User: The target is a thioesterase from Malikia spinosa: MPRLQFQPAARYAFATEMPIEPGQINEGGHLDNVQLLALVSVARTRFFTWLGYSVLDVAGHAFFVADQAVQYRSEGQPGEVLRIEMTPADLNPKGFDLMFRVSAAQSGREVALGKIGLVCVDMVSRKPSPMPEAFSQRLCAD

The starting minibinder is: GLIRLIALFKDASDGTVYIVNIPVEEELYDKAKAFAEKLLEEGDFEKARELAFKGAELTPEDLQ

Predicted structure:
Amino acid sequence: MPRLQFQPAARYAFATEMPIEPGQINEGGHLDNVQLLALVSVARTRFFTWLGYSVLDVAGHAFFVADQAVQYRSEGQPGEVLRIEMTPADLNPKGFDLMFRVSAAQSGREVALGKIGLVCVDMVSRKPSPMPEAFSQRLCAD
Amino acid sequence: GLIRLIALFKDASDGTVYIVNIPVEEELYDKAKAFAEKLLEEGDFEKARELAFKGAELTPEDLQ
């Protein structure tokens, strides 16, 4: 397997906070790894809203997750509030990577680093399509 | 219709988890699954990612 050299972004354009809920804790007493990705998914929705769009409606297009990469750096603990920072990167005509960093908001302790590969899909044809120009410009504005 | 093939890679050296979602036409599913298993064995995450970005445009030639 080619080794991914995973580096955090120099800055993150967007941040949101979400508490860890008791139902998201696994048998080992910490945030379940799959539940972390579910929280990142919520953060992605908030990112699109912050840009002025929704994940399923960008001028007749939607963005679907093609891939994800995540490094789990430490365990989220019961009672912690997660800070999830996001920024777009590696734009191409049909999509982009959404870089993310997850930390414990109270302590600043790094919990996870990762990225989400997003593909733009024309909802009429249901095929990958070029991103609307206005959206591409908005991604670069911050 | 489209069937979603999900491939998960885990890099034991640094704990990175890679998740790739490859939508394929139903008639290509068996071929895509065999090809994805080959990519998992070879650790070729970038090739798997390319397939995911093609989605419904995947052809038998892409799976060789």
């Amino acid at each position: 397997m080619p080794r991914l050299q995973f580096q955090p972004a120099a800055r993150y354009a967007f941040a949101t906070e979400m508490p860890i809920e008791p139902g998201q804790i696994n048998e080992g007493g910490h945030l379940d790894n799959v539940q972390l990705l579910a929280l990142v998914s919520v953060a992605r929705t908030r990112f699109f809203t912050w840009l002025g769009y929704s994940v399923l409606d960008v001028a007749g297009h939607a963005f679907f997750v093609a891939d994800q990469a995540v490094q789990y750096r430490s365990e989220g603990q019961p009672g912690e509030v997660l800070r999830i920072e996001m920024t777009p990167a590696d734009l191409n005509p049909k999509g982009f990577d959404l870089m993310f960093r997850v930390s414990a908001a109270q302590s600043g302790r790094e919990v996870a680093l990762g990225k989400i590969g997003l593909v733009c899909v024309d909802m009429v044809s249901r095929k990958p399509s070029p991103m609307p120009e206005a959206f591409s410009q908005r991604l670069c504005a911050d | 219709g489209l069937i979603r093939l999900i491939a998960l890679f885990k890099d034991a050296s640094d704990g990175t988890v890679y998740i790739v979602n490859i939508p394929v036409e139903e008639e290509l599913y068996d071929k895509a699954k065999a090809f994805a298993e080959k990519l998992l064995e070879e650790g070729d995450f970038e090739k798997a990612r390319e397939l995911a970005f093609k989605g419904a445009e995947l052809t038998p030639e892409d799976l060789q």

Where do they meet?

Model: Binder strand 2 pairs with the target strand running from V65 to Y72, through backbone hydrogen bonds from binder V17, I19 and N21. Binder helix 2 rests against target A66, D67 and nearby residues. All structures and binding effects here are model predictions, so experiments might show something different.

User: What does T to I at position 16 of the binder do?

Model: T16, on strand 2, hydrogen-bonds to target Q71 and lies against it. The mutant ranks lower, so the starting design remains the reference, the best design so far. No reliable pose emerges. Losing the hydroxyl may cost a bond that matters in this setting.

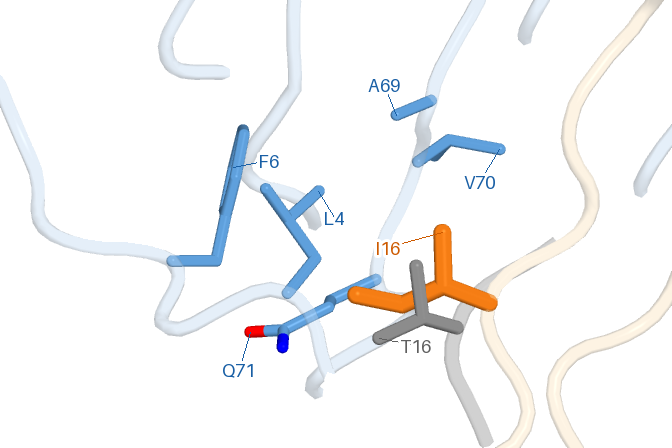
T to I at position 16, overlaid on the reference pose near target L4 and Q71, with the old side chain gray, the new one orange and target residues blue. Throughout, dashed lines are the polar contacts of just the one model drawn; the text counts only contacts that most of the models share.

User: And F to M at position 9?

Model: F9, on binder strand 1, has no lasting target contact. Computed binding goes down, and the pose is uncertain. The contacts don't explain the drop.

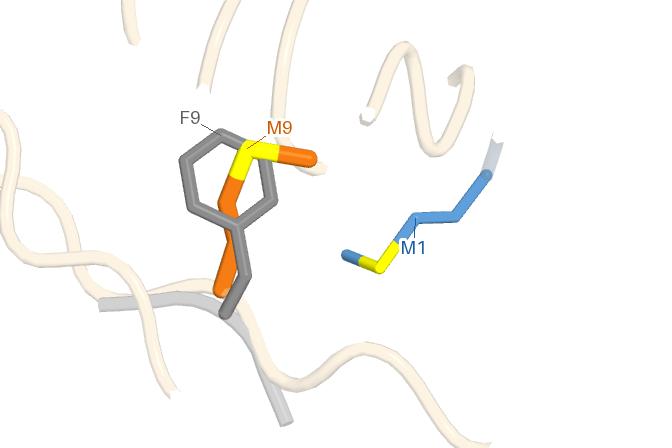
F to M at position 9, overlaid on the reference pose, with target M1.

User: What about D to N at position 14?

Model: This binder loop residue grazes target R3, L4 and Q71. The mutant is predicted to bind worse and has no dependable pose. Removing the negative charge might weaken an attraction to target R3.

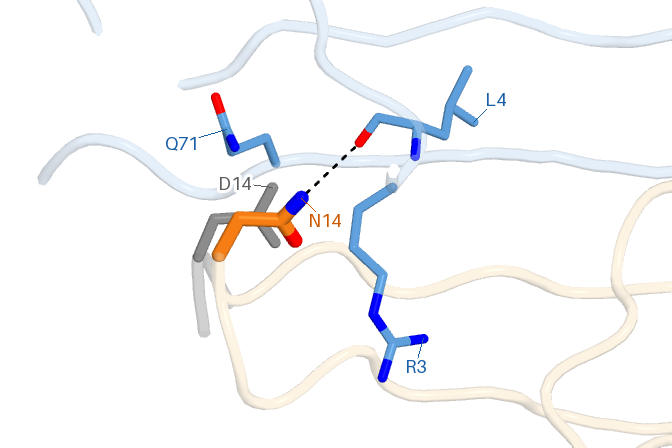
D to N at position 14, with target R3, L4 and Q71.

User: How does F to M at position 53 fare?

Model: F53, on binder helix 2, sits against target A66, L118 and V119. The rank is about the same, and the reference stays. Methionine may preserve enough nonpolar bulk, though the pose is too uncertain to tell.

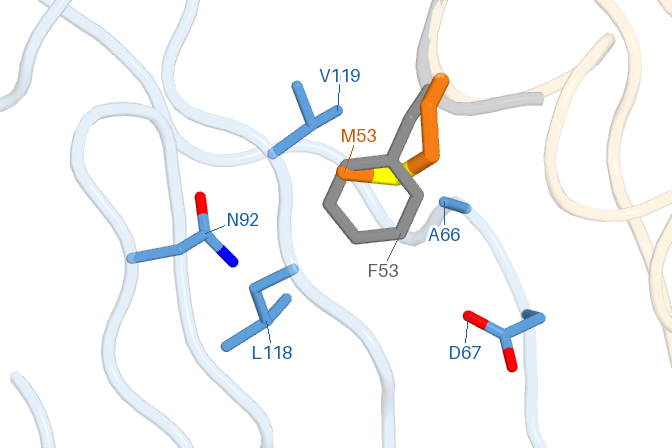
F to M at position 53, with target A66, L118 and V119.

User: What about E to F at position 42, R to H at position 49 and A to D at position 56 together?

Model: Binder R49, on helix 2, forms salt bridges with target D67 and D97, while binder E42 and A56 brush target M1 and R126, respectively. Computed binding goes down, with no clear pose. Shorter, mostly neutral histidine probably cannot keep those bridges, but any of the mutations could contribute.

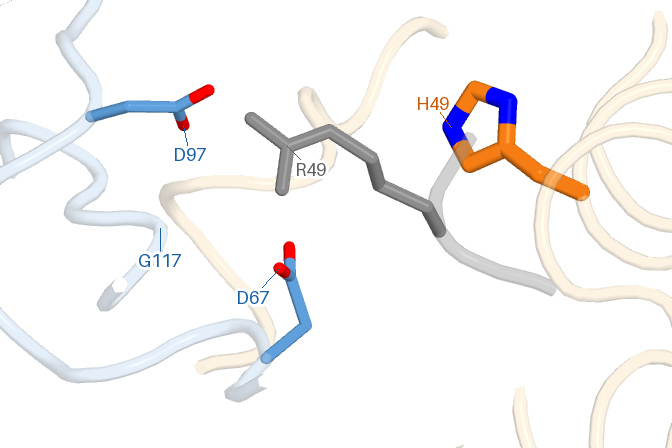
R to H at position 49, overlaid on the reference pose, with target D67 and D97.

User: And D to G at position 44?

Model: D44, in the loop before binder helix 2, hardly reaches target M1. This mutant ranks lower and cannot be placed reliably. Glycine might loosen the loop; so faint a contact explains little.

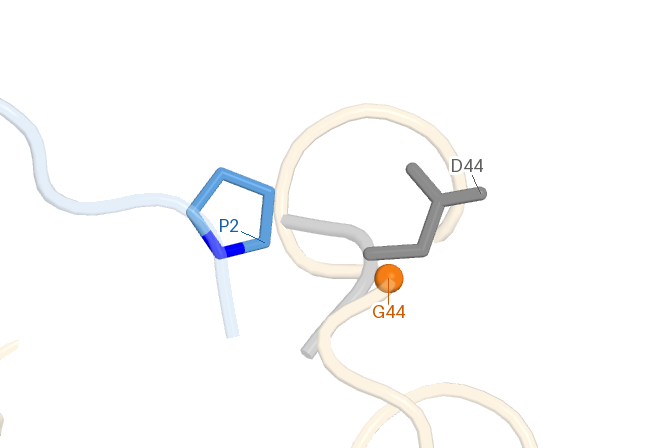
D to G at position 44, with target P2.

User: What happens with L to E at position 2 plus F to I at position 9?

Model: Neither binder residue, in the opening loop and strand 1, holds a target contact. The pair is predicted to bind worse, and its pose is unresolved. An effect on the binder's own fold is possible.

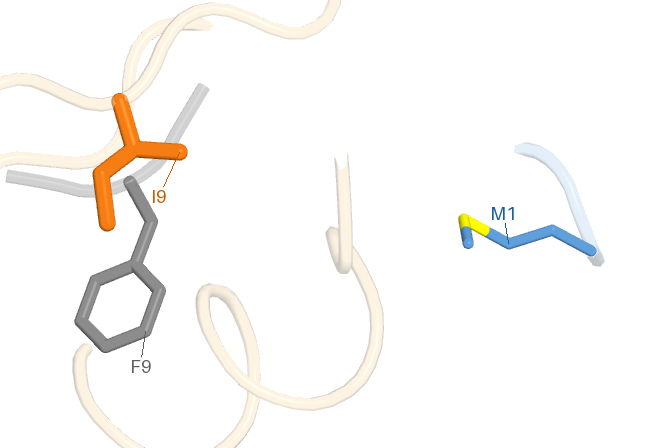
F to I at position 9, with target M1.

User: How about I to K at position 19, V to I at position 20 and K to R at position 54?

Model: Binder I19 pairs its backbone with target Q68. Binder V20 skims target A66 and D67, and binder K54 skims target P128. The mutant ranks lower, without a trustworthy pose. Lysine favors strands less than isoleucine does and may unsettle the pairing, though its effect isn't isolated.

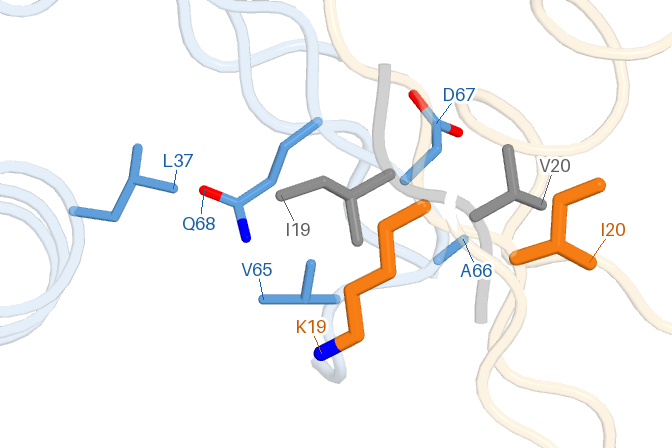
I to K at position 19 and V to I at position 20, overlaid on the reference pose, with target L37, A66, D67 and Q68.

User: And V to E at position 17 with G to R at position 43?

Model: Binder V17 pairs with the backbone of target V70 and leans on target Y72; binder loop residue G43 grazes target M1 and P2. Computed binding goes down, and the placement is unclear. Charged glutamate may suit the aromatic ring poorly, or the loop may need glycine's flexibility.

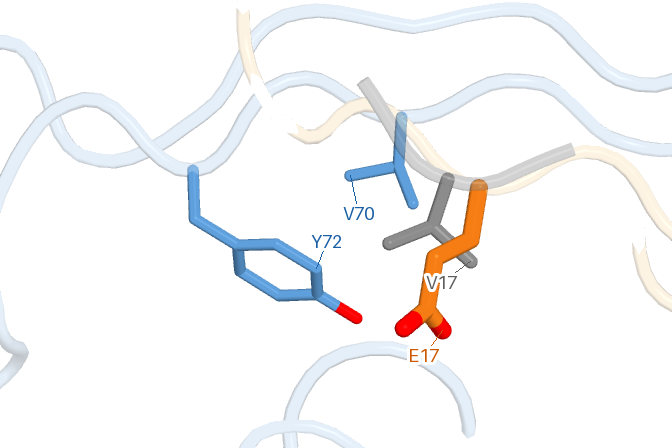
V to E at position 17, overlaid on the reference pose, with target V70 and Y72.

User: What about D to R at position 44, R to Y at position 49 and K to R at position 54?

Model: Binder R49 bridges target D67 and D97, whereas binder D44 and K54 only brush the target. The combination is predicted to bind worse and yields no firm pose. Lost salt bridges are a plausible cause.

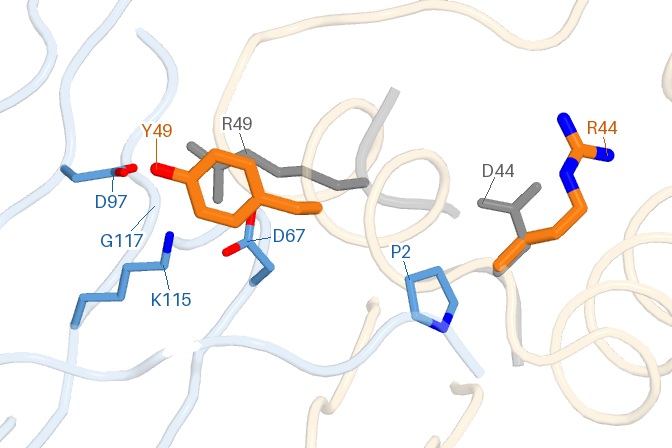
R to Y at position 49 and D to R at position 44, overlaid on the reference pose, with target P2, D67 and D97.

User: And R to Y at position 49 alone?

Model: Besides forming those bridges, R49 lies along target D67. Computed binding goes down here too. Although the pose is uncertain, this suggests that the target's acidic pair favors a positive side chain, even with target K115 close by.

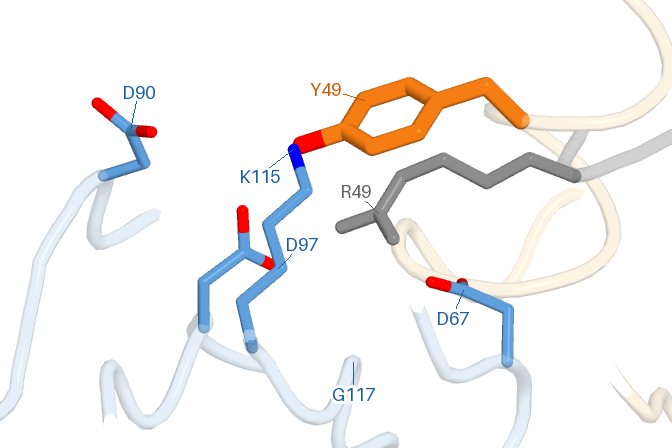
R to Y at position 49, overlaid on the reference pose, with target D67, D97 and K115.

User: What does T to E at position 16 do?

Model: It replaces the threonine that hydrogen-bonds to target Q71. The mutant ranks lower, with no settled pose. Glutamate adds charge and lacks threonine's strand-favoring branch, and either might hurt.

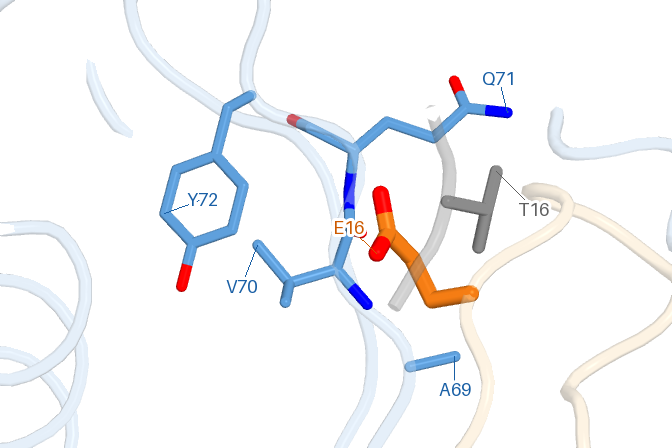
T to E at position 16, overlaid on the reference pose, with target A69 and Q71.

User: How about F to L at position 9, F to V at position 53 and E to D at position 57?

Model: Binder F9 has no stable target contact, F53 covers target A66, L118 and V119, and binder loop residue E57 rests on target P128. Computed binding goes up, making this the new reference. Binder D57 forms a salt bridge with target K127, and binder V53 meets target P128. Binder L9 stays out of contact, while F45 no longer touches target D67. The shorter acid may place its charge well for the lysine, but no single mutation can take the credit.

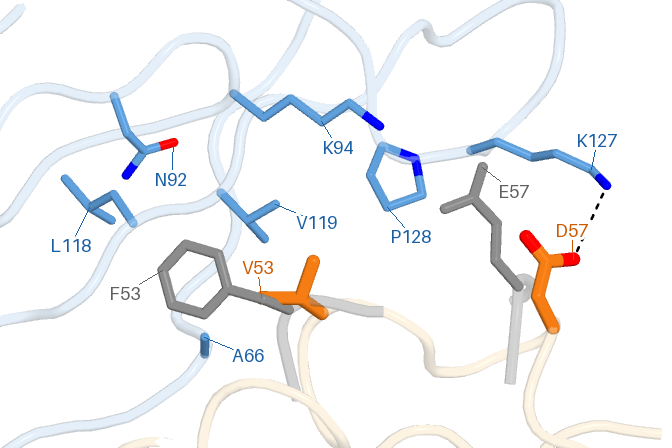
F to V at position 53 and E to D at position 57, with target A66, V119, K127 and P128.

User: What about R to K at position 4, V to M at position 20 and A to K at position 52?

Model: Binder R4, on strand 1, has no regular target partner. Binder V20 sits against target D67, and binder A52, on helix 2, against target A66. This mutant ranks far lower and has no reliable pose. Longer side chains at positions 20 and 52 may crowd the target strand, though their effects can't be separated.

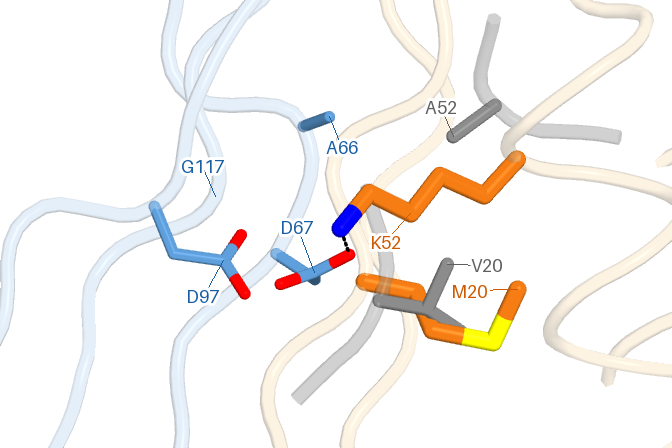
A to K at position 52 and V to M at position 20, with target A66 and D67.

User: And P to W at position 23?

Model: P23, on binder strand 2, makes no persistent target contact. The mutant is predicted to bind better and becomes the reference. W23 lies against target F64, and binder I19 now presses on target Q68, although binder D14 loses a hydrogen bond to target Q71. The large aromatic ring probably helps by covering nonpolar surface beyond proline's reach.

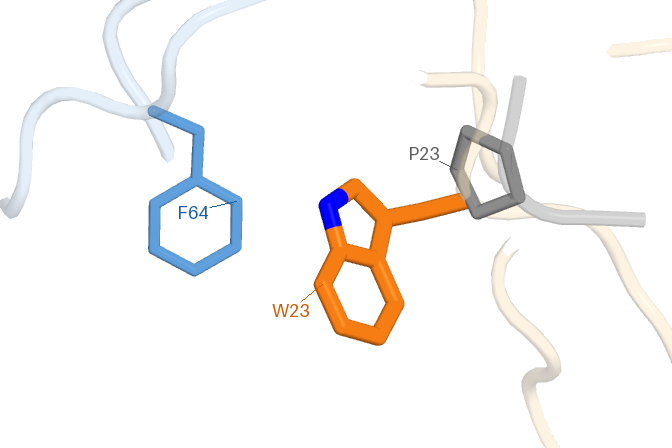
P to W at position 23, with target F64.

User: What does Y to T at position 18 do?

Model: In the reference, Y18 on binder strand 2 rests on target A69. Computed binding goes down. T18 only grazes target Q68 and A69, and binder I19 loses its packing against Q68. Threonine seems too small to fill the ring's space.

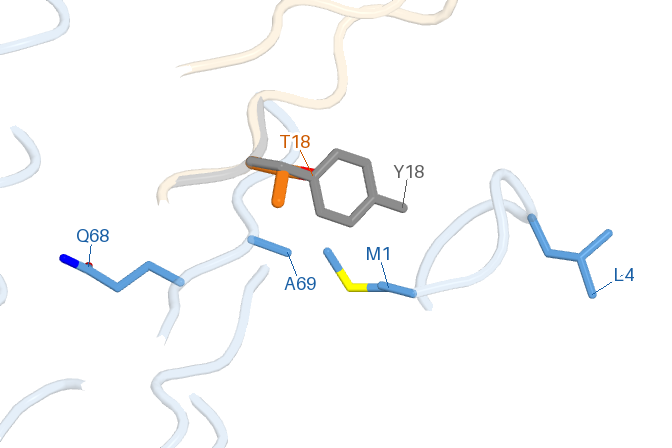
Y to T at position 18, with target L4, Q68 and A69.

User: How does T to I at position 16 fare on this reference?

Model: T16 still touches target Q71 and hydrogen-bonds to it. This time the mutant ranks higher and is carried forward. I16 contacts target L4 and Q71, the backbone of binder D14 hydrogen-bonds to Q71, and binder Y18 gains packing and a hydrogen bond with target D67. The same mutation ranks lower on the starting design, so perhaps the intervening mutations steady the binder enough for nonpolar contact to outweigh the lost hydroxyl.

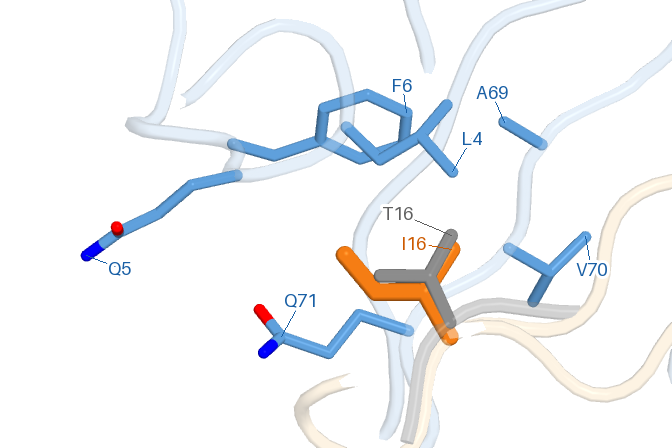
T to I at position 16, with target L4, F6 and Q71.

User: And G to E at position 43?

Model: This binder loop glycine now has no consistent target contact. Computed binding is essentially unchanged, so the reference stays. E43 finds no partner either, probably leaving its charge little to do, and binder D14 loses its backbone bond to target Q71.

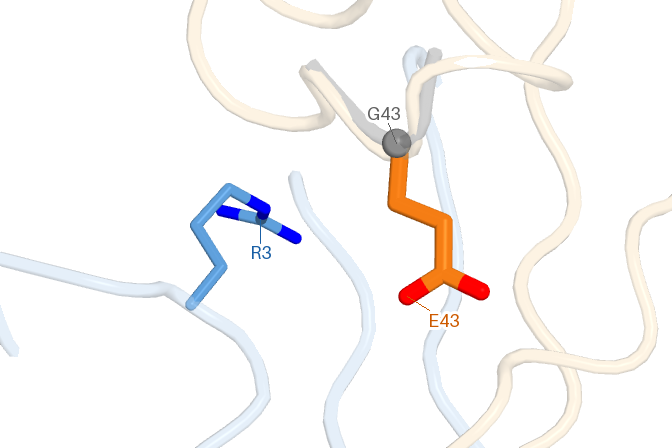
G to E at position 43, with target R3.

User: What about A to T at position 7 with V to F at position 53?

Model: A7, on binder strand 1, holds no target contact, and binder V53 now only brushes target A66, V119 and P128. The pair is predicted to bind better and becomes the reference. The restored F53 covers target A66, G117, L118 and V119, while binder T7 gains no contact. The ring probably fills space that valine leaves open, though a contribution from T7 can't be excluded.

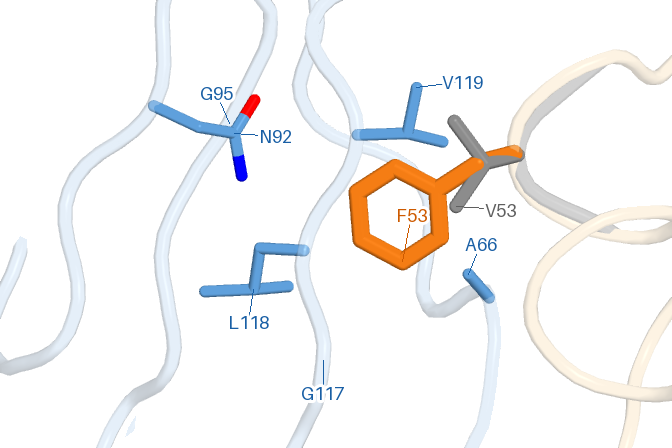
V to F at position 53, with target A66, G117, L118 and V119.

User: Which design ranks highest overall?

Model: That last reference, which ranks far higher than the start: GLIRLITLLKDASDGIVYIVNIWVEEELYDKAKAFAEKLLEEGDFEKARELAFKGADLTPEDLQ

It carries A to T at position 7, F to L at position 9, T to I at position 16, P to W at position 23 and E to D at position 57.

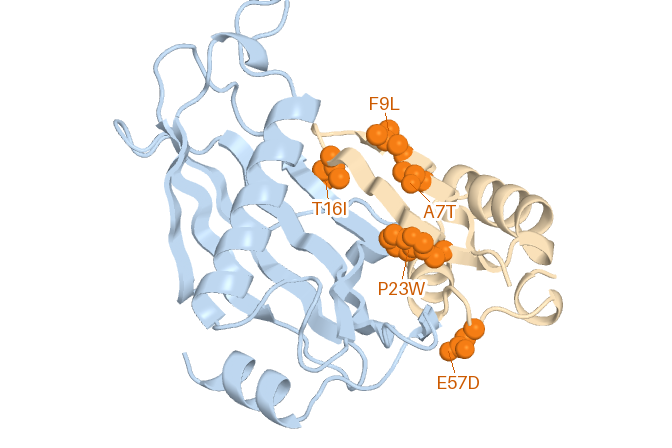
The final complex, with the target pale blue, the binder pale orange and side chains that differ from the start as orange spheres.

User: What does this target want from a binder?

Model: The predictions favor a strand whose V17, I19 and N21 pair with the backbone of target V70, Q68 and A66. Along it, they favor a large aromatic at binder position 23 for target F64, and tyrosine over threonine at 18. Isoleucine at 16, against target L4 and Q71, is favored only in the later setting.

Around binder helix 2, they favor arginine at 49 for target D67 and D97, a bulky nonpolar residue at 53 for the patch around target A66 and V119, and probably small alanine at 52 and aspartate at 57, the latter facing target K127.

They argue against removing the charge at binder position 49 or placing glutamate at 16. Charges at 17 and 19 and longer side chains at 20 and 52 also look unfavorable, though only on evidence from combined mutations. Binder positions with little target contact, such as 9 and 44, need care too, since mutations there can still lower computed binding.